A binder for this site has to cover greasy side chains that lie among arginines and lysines, burying hydrocarbon without stranding a charge. The target is a class I SAM-dependent methyltransferase from Streptomyces, and the design is an 89-residue minibinder that meets it with helix 2, helix 3 and a C-terminal loop. All structures and binding effects here are computed, not measured.

Target: MTAGFYERPDVAQWLSRLPVFAGERLLLEALGDGRQRVAVDVGAGAGRLRPTLRAAGWIYRAADPSAAQIERLLLDQPDAEAVVADGSDLPWADGSAELALLAFHVLEAIRPRARRLATLREVRRILKPGGVLLLSHHRRWRYHPAKQVCHWIADGRGGADFGDLVLRGRTRTGGVRVDHLPMHILGGAELRGMARACGFRPVGRVPLKAADGRLTRLLARDVLCRWEAV

Starting binder: GLDELFRGMTPEELARLMLRAIPELERFGDVMDRAPWDDSEEIRREVRRQRERPPEILAVAIILDRLWREFDRQNPDNPAFQSPFIFDD

Co-folded model of the target and the binder:
Amino acid sequence: MTAGFYERPDVAQWLSRLPVFAGERLLLEALGDGRQRVAVDVGAGAGRLRPTLRAAGWIYRAADPSAAQIERLLLDQPDAEAVVADGSDLPWADGSAELALLAFHVLEAIRPRARRLATLREVRRILKPGGVLLLSHHRRWRYHPAKQVCHWIADGRGGADFGDLVLRGRTRTGGVRVDHLPMHILGGAELRGMARACGFRPVGRVPLKAADGRLTRLLARDVLCRWEAV
Amino acid sequence: GLDELFRGMTPEELARLMLRAIPELERFGDVMDRAPWDDSEEIRREVRRQRERPPEILAVAIILDRLWREFDRQNPDNPAFQSPFIFDD
Repeated sequence: MTAGFYERPDVAQWLSRLPVFAGERLLLEALGDGRQRVAVDVGAGAGRLRPTLRAAGWIYRAADPSAAQIERLLLDQPDAEAVVADGSDLPWADGSAELALLAFHVLEAIRPRARRLATLREVRRILKPGGVLLLSHHRRWRYHPAKQVCHWIADGRGGADFGDLVLRGRTRTGGVRVDHLPMHILGGAELRGMARACGFRPVGRVPLKAADGRLTRLLARDVLCRWEAV
Repeated sequence: GLDELFRGMTPEELARLMLRAIPELERFGDVMDRAPWDDSEEIRREVRRQRERPPEILAVAIILDRLWREFDRQNPDNPAFQSPFIFDD
């Protein structure tokens, strides 16, 4: 688990101000009216997607392992159903949801691989068969390609850790300092293998942000995937 | 150098070069991604082979890193090409 960064109140505030991305609107609209079915936001942060999901007719439930994130969510949205919970141990029954979200790269904040698998299995458990998972991730080679190759060469390990990086910098909006952010940059073959292993079928993907034009589709840094529970 | 060459290119020209480089890296990455799911000797042998090769793939990765930095710099208003983070080094 990548603790520390997500525990900071300034990070929680920054995440609460992120927009609903164009790809998120597109895929949520394609699902149509929620009809008061349950949507679970796993790794919800401060719950930026709740107003959009509620307006679309979904009953919203949130989990995030960070107490700071849930505290912010409830300050902003005091009537929300939100719990402090790890994605690998969710407090909801088998087949209790029709939609789940691992939005804004939640899966890439989870290391090691065994915990990512446990999270996907738990999401599969709470989804009905035919339920939908929306998850976003970085395009592998749009993020520090030389650093990824150098890490692999220096470490000599196989694919289990391939894609692990530690990031340092600041947020583009608000200038929040990022001192040490461990993450895992997911690959396409990796995602397909995880989907198969955890009971999902990938059915589509879009650029997370703007969706204009051929170059955007080919070169966007981030994508949002639609997977179906099988 | 490469930065000066790429700075003189249009976004379309940069994209064409990036699209040539990406498949090289994807072939490499596909092997690394399959290893956790595929216990076959074939995959283990391919991982060992990649480890023994000269790092040609590193040169491709360096070139790609420079290409998309310039491509993104030339496209500051397209949010699809912007990270939510501004990374150090």

Each mutant is compared with the parent sequence, meaning the best design so far. Changed residues belong to the binder, and the partners they contact belong to the target.

The first mutant is P36A/P84D. Pro36 in helix 2 rests against the target's Arg113, while Pro84 in the loop touches Trp14 and Phe104 and shares a backbone hydrogen bond with Arg172. The pair is predicted to boost binding and becomes the parent sequence. Ala36 hydrogen-bonds to Arg113 through its backbone. Asp84 gives up Trp14 but forms a salt bridge with Lys209, despite the like charge of Asp222 nearby. Either that bridge or removing a proline from a helix could explain the gain.

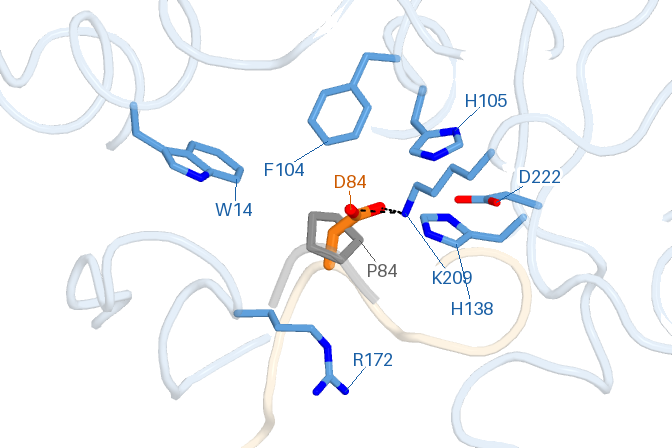
P84D near the target's Trp14, Phe104, Lys209 and Asp222, with the old side chain gray, the new one orange and target residues blue. These views use one predicted model apiece and draw its polar contacts as dashes; a bond that most other predictions lack is treated as absent in the text.

M32L alters a helix 2 methionine lying against the target's Trp152 and Phe162. It is predicted to be harmless, but offers no gain and is not kept. Leucine reaches both rings too, so either hydrophobic side chain seems to serve.

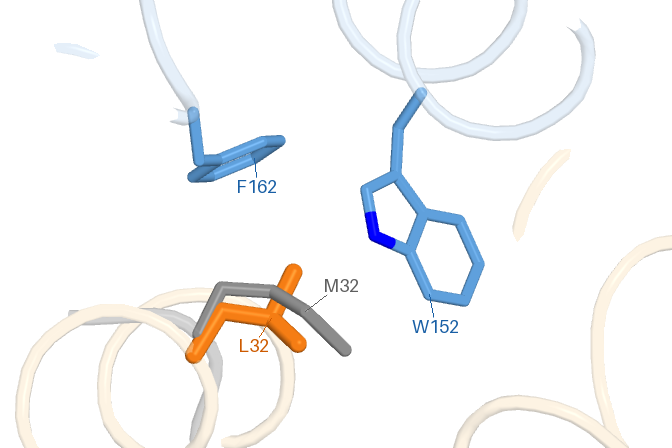
M32L beside the target's Trp152 and Phe162.

F81D/I86V changes two loop residues. Phe81 covers the target's Leu215, Thr216, Leu219 and Ala220, and Ile86 lies along Arg170 and Arg172. This mutant is predicted to bind worse. Val86 preserves the isoleucine's contacts, whereas Asp81 retains only a backbone hydrogen bond to Arg221. Uncovering the hydrophobic patch is the likelier cause, though this pair alone cannot establish that.

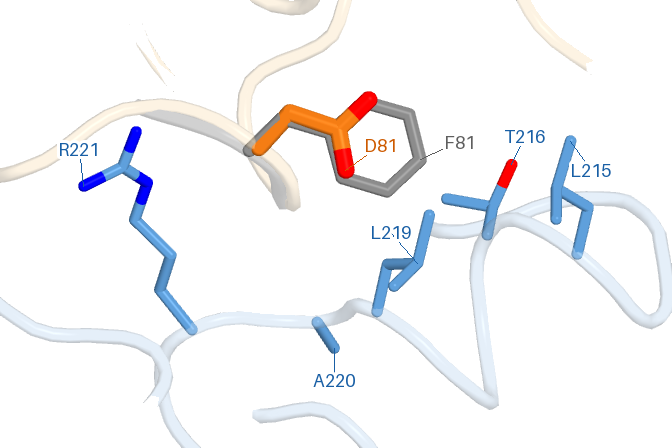
F81D with the target's Leu215, Thr216, Leu219, Ala220 and Arg221.

Next comes D33N/S83P. Asp33 in helix 2 forms a salt bridge with the target's Arg140 but sits close to Glu190, and Ser83 in the loop hydrogen-bonds to His144. The predicted effect is neutral, so the parent sequence stands. Asn33 hydrogen-bonds to Arg140 and the Phe162 backbone, while Pro83 trades His144 for packing against Arg172 and Arg221. Gains and losses may simply cancel.

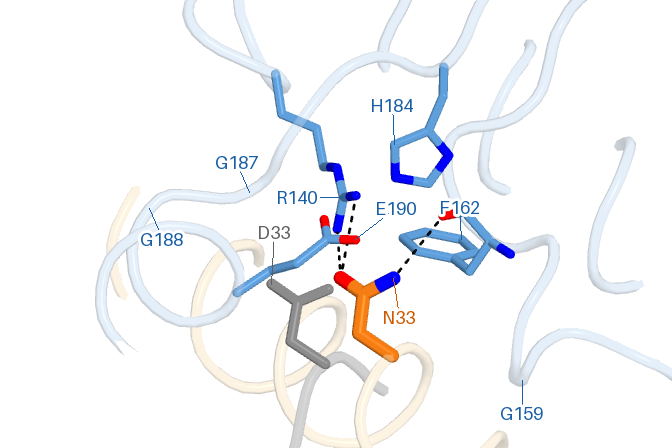
D33N among the target's Arg140, Phe162 and Glu190.

D72E lengthens a helix 3 acid that pairs with the target's Arg221. Predicted binding is about the same. Glu72 reaches Arg172 as well, but an extra salt bridge may be worth little when water competes for the charges.

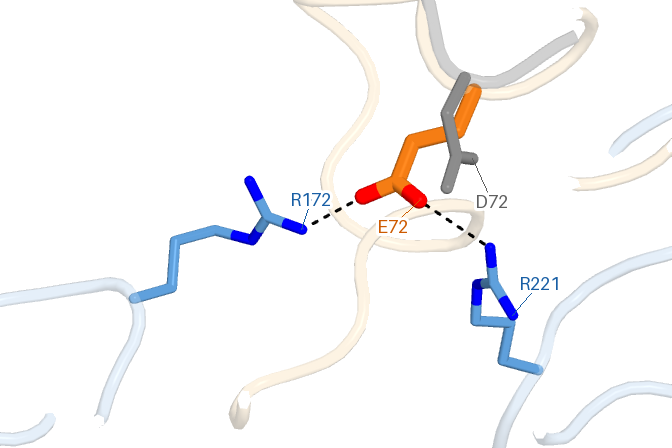
D72E with the target's Arg172 and Arg221.

F87L replaces a loop ring nestled among the target's Tyr143, His144, Lys147, Leu165 and Leu167. The change is predicted to be harmless, without earning a place. Leucine retains His144, Lys147 and Leu167, which suggests that partial coverage of this surface is enough.

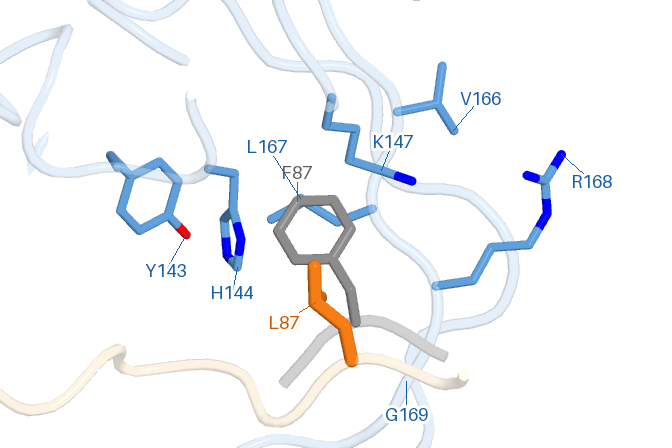
F87L near the target's Tyr143, His144, Lys147 and Leu167.

D72N/D84N/I86V neutralizes the acids paired with the target's Arg221 and Lys209, and trims the isoleucine on Arg170 and Arg172. The mutant is level with the parent sequence by the score. Asn72 nearly loses Arg221, Val86 keeps its contacts, and Asn84 hydrogen-bonds to His105, His138, Lys209 and Asp222. That network may compensate for the lost bridges, so a charge at binder position 84 appears optional.

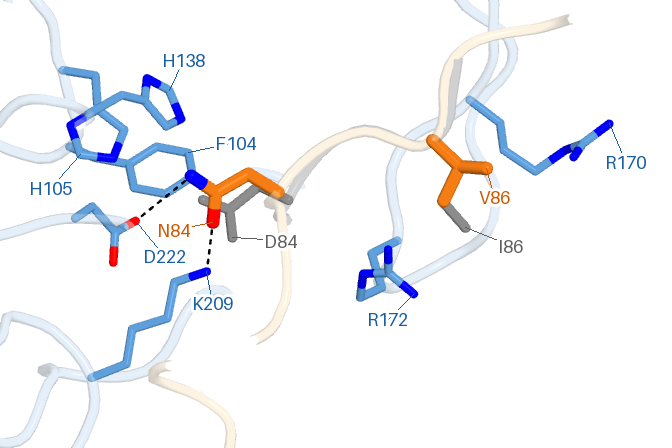
D84N and I86V with the target's His105, His138, Arg170, Arg172, Lys209 and Asp222.

In L64P, the residue replaced is a helix 3 leucine touching the target's Trp141 and Pro145. The change is predicted to diminish binding. Pro64 keeps only Pro145, and the binder's Leu19 and Leu58 each lose a partner, although other contacts appear. Proline lacks the amide hydrogen that a helix needs, so distortion probably adds to the cost of losing Trp141.

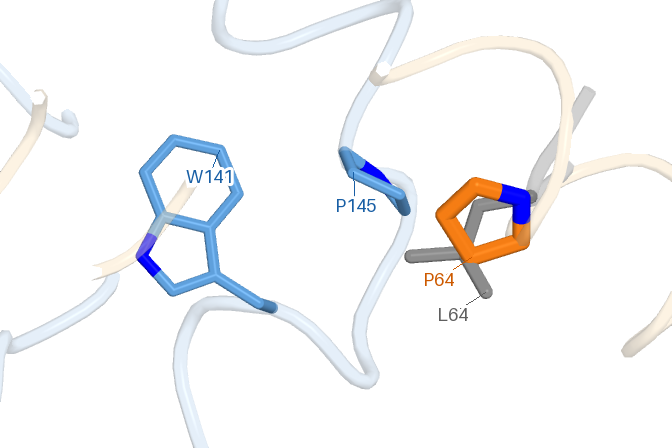
L64P beside the target's Trp141 and Pro145.

D33F/S83I returns to the aspartate paired with the target's Arg140 and the serine bonded to His144. The predicted effect is negative. Ile83 settles against Tyr143, His144 and Arg221, while Phe33 touches only Glu190. Aspartate and asparagine both give Arg140 a polar partner and phenylalanine cannot, a plausible explanation, though Ile83 may share the blame.

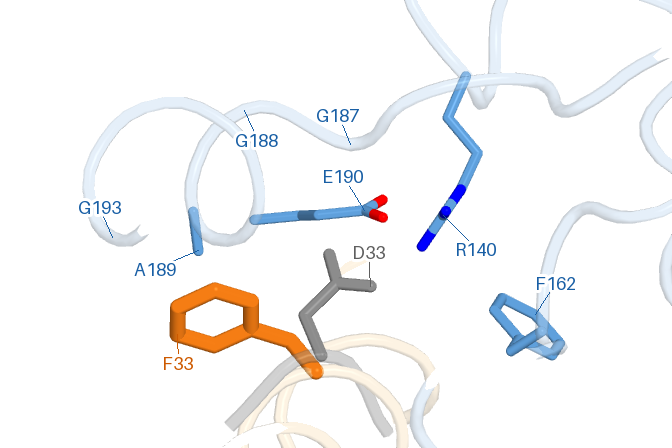
D33F among the target's Arg140, Phe162, Ala189 and Glu190.

W68L shrinks a helix 3 tryptophan that contacts the target's Arg142, Leu219 and Arg221. The mutant is predicted to bind about as well as the parent sequence. Leu68 touches Arg142 and Pro145, and the binder's Asp72 gains a salt bridge to Arg142. Despite its size, the indole seems dispensable.

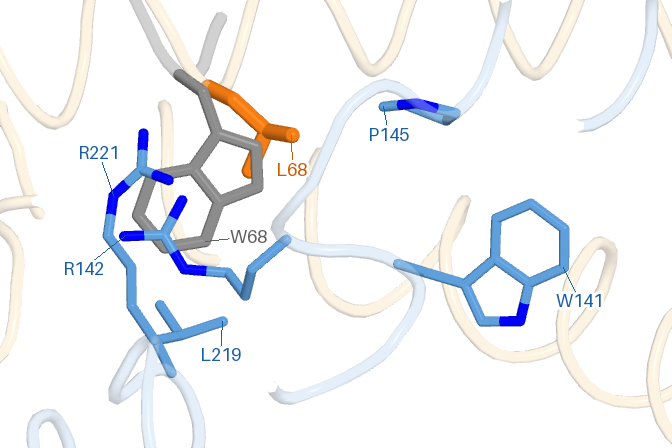
W68L with the target's Arg142, Pro145, Leu219 and Arg221.

F81D now appears alone, replacing the ring over the target's Leu215, Thr216, Leu219 and Ala220. It is predicted to be harmful. Of those four partners, Asp81 keeps only Thr216. This change therefore needs no help from I86V to do damage, probably because a carboxylate is a poor cover for leucines.

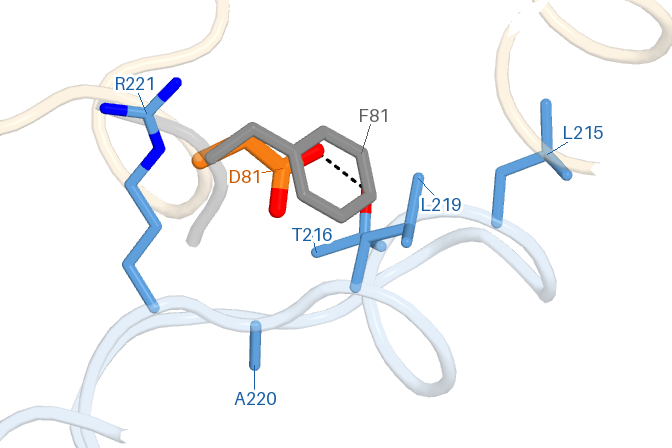
F81D beside the target's Leu215, Thr216, Leu219 and Ala220.

D33N/W68D/Q82Y spans all three binding segments. Asp33 pairs with the target's Arg140, Trp68 lies against Arg142, Leu219 and Arg221, and Gln82 touches Arg172. Together the changes are predicted to make little difference, and none is kept. Asn33 hydrogen-bonds to Arg140, Asp161 and the Phe162 backbone, Asp68 forms a salt bridge with Arg142, and Tyr82 stays on Arg172 while its backbone bonds to Lys209. Again the tryptophan looks replaceable, although compensation is possible.

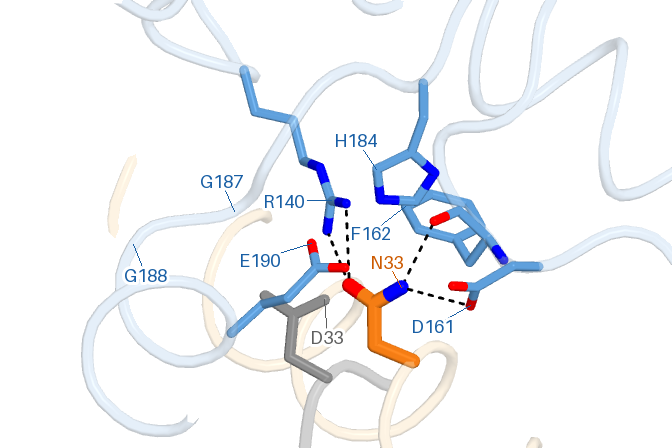
D33N near the target's Arg140, Asp161 and Phe162.

I86E/F87W alters neighbors in the loop, the isoleucine along the target's Arg170 and Arg172 and the phenylalanine beside Tyr143, His144 and Leu167. The predicted effect is neutral. Trp87 adds hydrogen bonds to Tyr143 and His144 and reaches Val166 and Met183. Glu86 stops packing against Arg170 but keeps its backbone bond to it, as valine does, so the backbone may be what matters at that position.

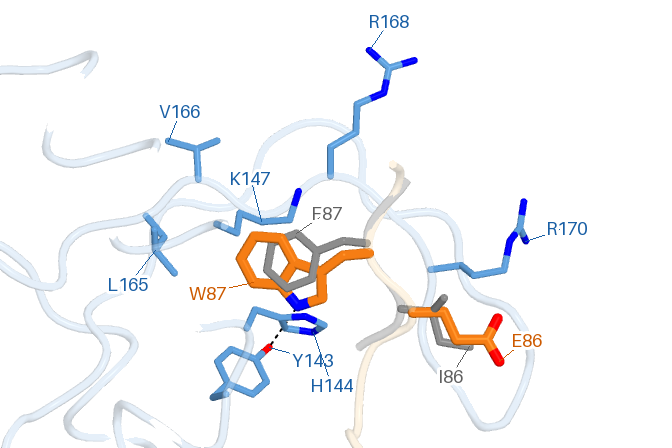
F87W and I86E with the target's Tyr143, His144, Val166 and Arg170.

F71M swaps out a helix 3 ring that touches the target's Leu215 and Leu219. It is predicted to be harmless, and the parent sequence stays. Met71 only grazes Leu219, suggesting that this patch depends less on the binder's Phe71 than on its Phe81.

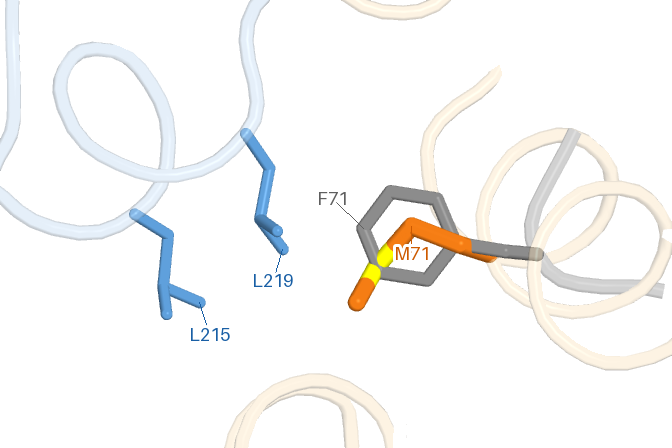
F71M beside the target's Leu215 and Leu219.

A61I enlarges a helix 3 alanine facing the target's Pro145, Ala146 and Val149. The mutant is inferior by the score. Isoleucine finds no new partners, while the binder's Leu25 loses its backbone hydrogen bond to Trp141, and its Ile22 and Ile57 lose Arg142 and Val149 respectively. The added bulk probably props the surfaces apart.

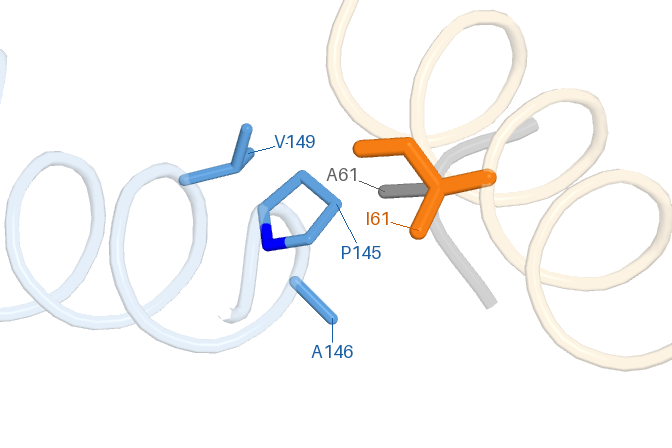
A61I facing the target's Pro145, Ala146 and Val149.

L19E/E26Q/L58Q involves both helices. Leu19 covers the target's Leu218 and Leu219, Glu26 touches Trp141 and pairs with Arg142, and Leu58 meets Val149 and Ile153. The combination is predicted to diminish binding. Glu19 retains only Leu218, Gln58 only Ile153, and Gln26 loses the salt bridge and hardly reaches Trp141. Polar groups on hydrophobic surfaces are a likely cost, but the three effects cannot be separated.

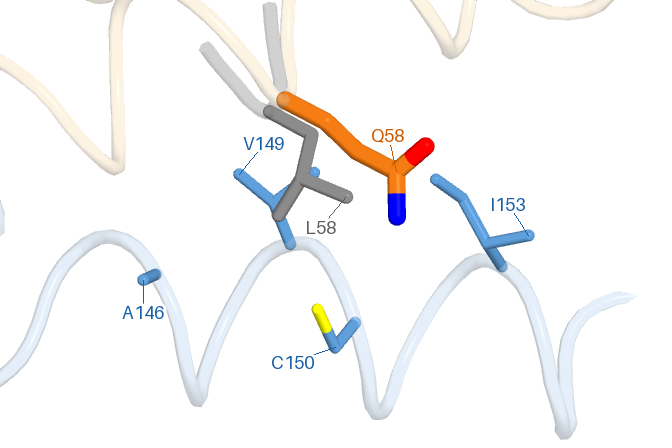
L58Q near the target's Ala146, Val149, Cys150 and Ile153.

W68A cuts the tryptophan against the target's Arg142, Leu219 and Arg221 down to a methyl group. This is predicted to be helpful, and the mutant becomes the parent sequence. Ala68 scarcely contacts Arg142, but the binder's Ala15, Met18 and Asp30 pick up Leu215, Arg142 and Ala189 respectively, as a few other contacts disappear. Perhaps a very small residue lets the helices settle in a way that leucine and aspartate do not. The contacts alone do not clearly explain the gain.

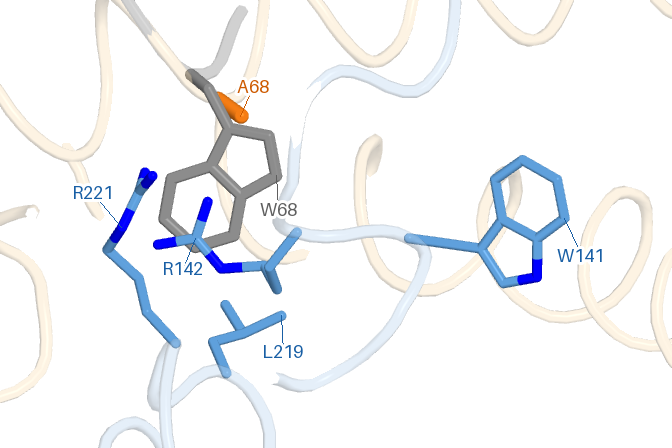
W68A with the target's Trp141, Arg142, Leu219 and Arg221.

M32L/P54A/S83P changes the methionine on the target's Trp152 and Phe162, a helix 3 proline touching Ile153, and the serine whose backbone bonds to Arg172. The mutant is predicted to bind better, and all three changes are kept. Leu32 holds both rings, Ala54 adds Trp152, and Pro83 adds packing against Arg172 and Arg221. P54A is a tempting explanation, since the other two appear in earlier neutral mutants. However, it is never tested alone, and a loop stiffened by Pro83 could matter more in this background.

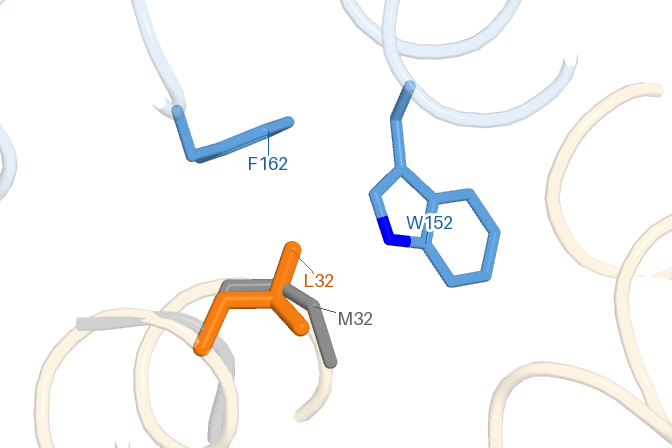
M32L against the target's Trp152 and Phe162.

That mutant is the best overall. It carries M32L/P36A/P54A/W68A/S83P/P84D, has a confidently modelled interface, and is predicted to bind far better than the starting design.

Final binder: GLDELFRGMTPEELARLMLRAIPELERFGDVLDRAAWDDSEEIRREVRRQRERAPEILAVAIILDRLAREFDRQNPDNPAFQPDFIFDD

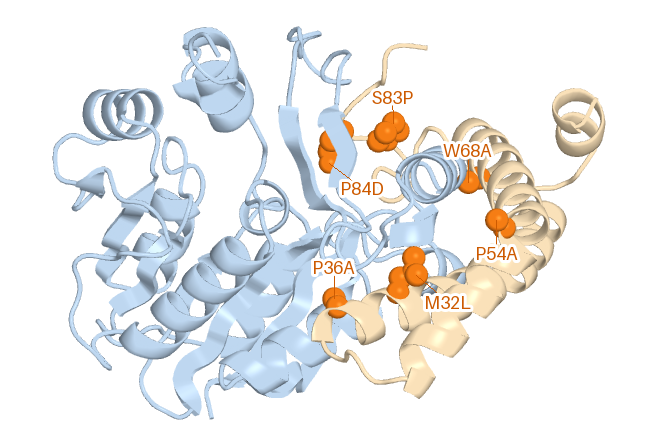
The final complex, with the target pale blue, the binder pale orange and side chains that differ from the start as orange spheres.

The predictions favor a binder that keeps this target's hydrophobic patches covered. The clearest cases are binder Phe81 over the target's Leu219 and Ala220, and binder Leu64 over Trp141 and Pro145. Leucines at binder positions 19 and 58 have support only from a combined mutant. Along helix 3, the predictions favor alanine at 61 and 68, and alanines replacing the helical prolines at 36 and 54 both belong to improved combinations.

At the polar sites, the models suggest aspartate or asparagine at binder position 33, facing the target's Arg140, and at 84, facing Lys209, with the loop backbone bonded to Arg168, Arg170 and Arg172. Binder positions 32, 71 and 87 accept the other hydrophobic residues tried, and 83 accepts proline. The things to avoid are an acid at 81, proline at 64, bulk at 61 and, more tentatively, an aromatic ring at 33 or polar residues at 19 and 58.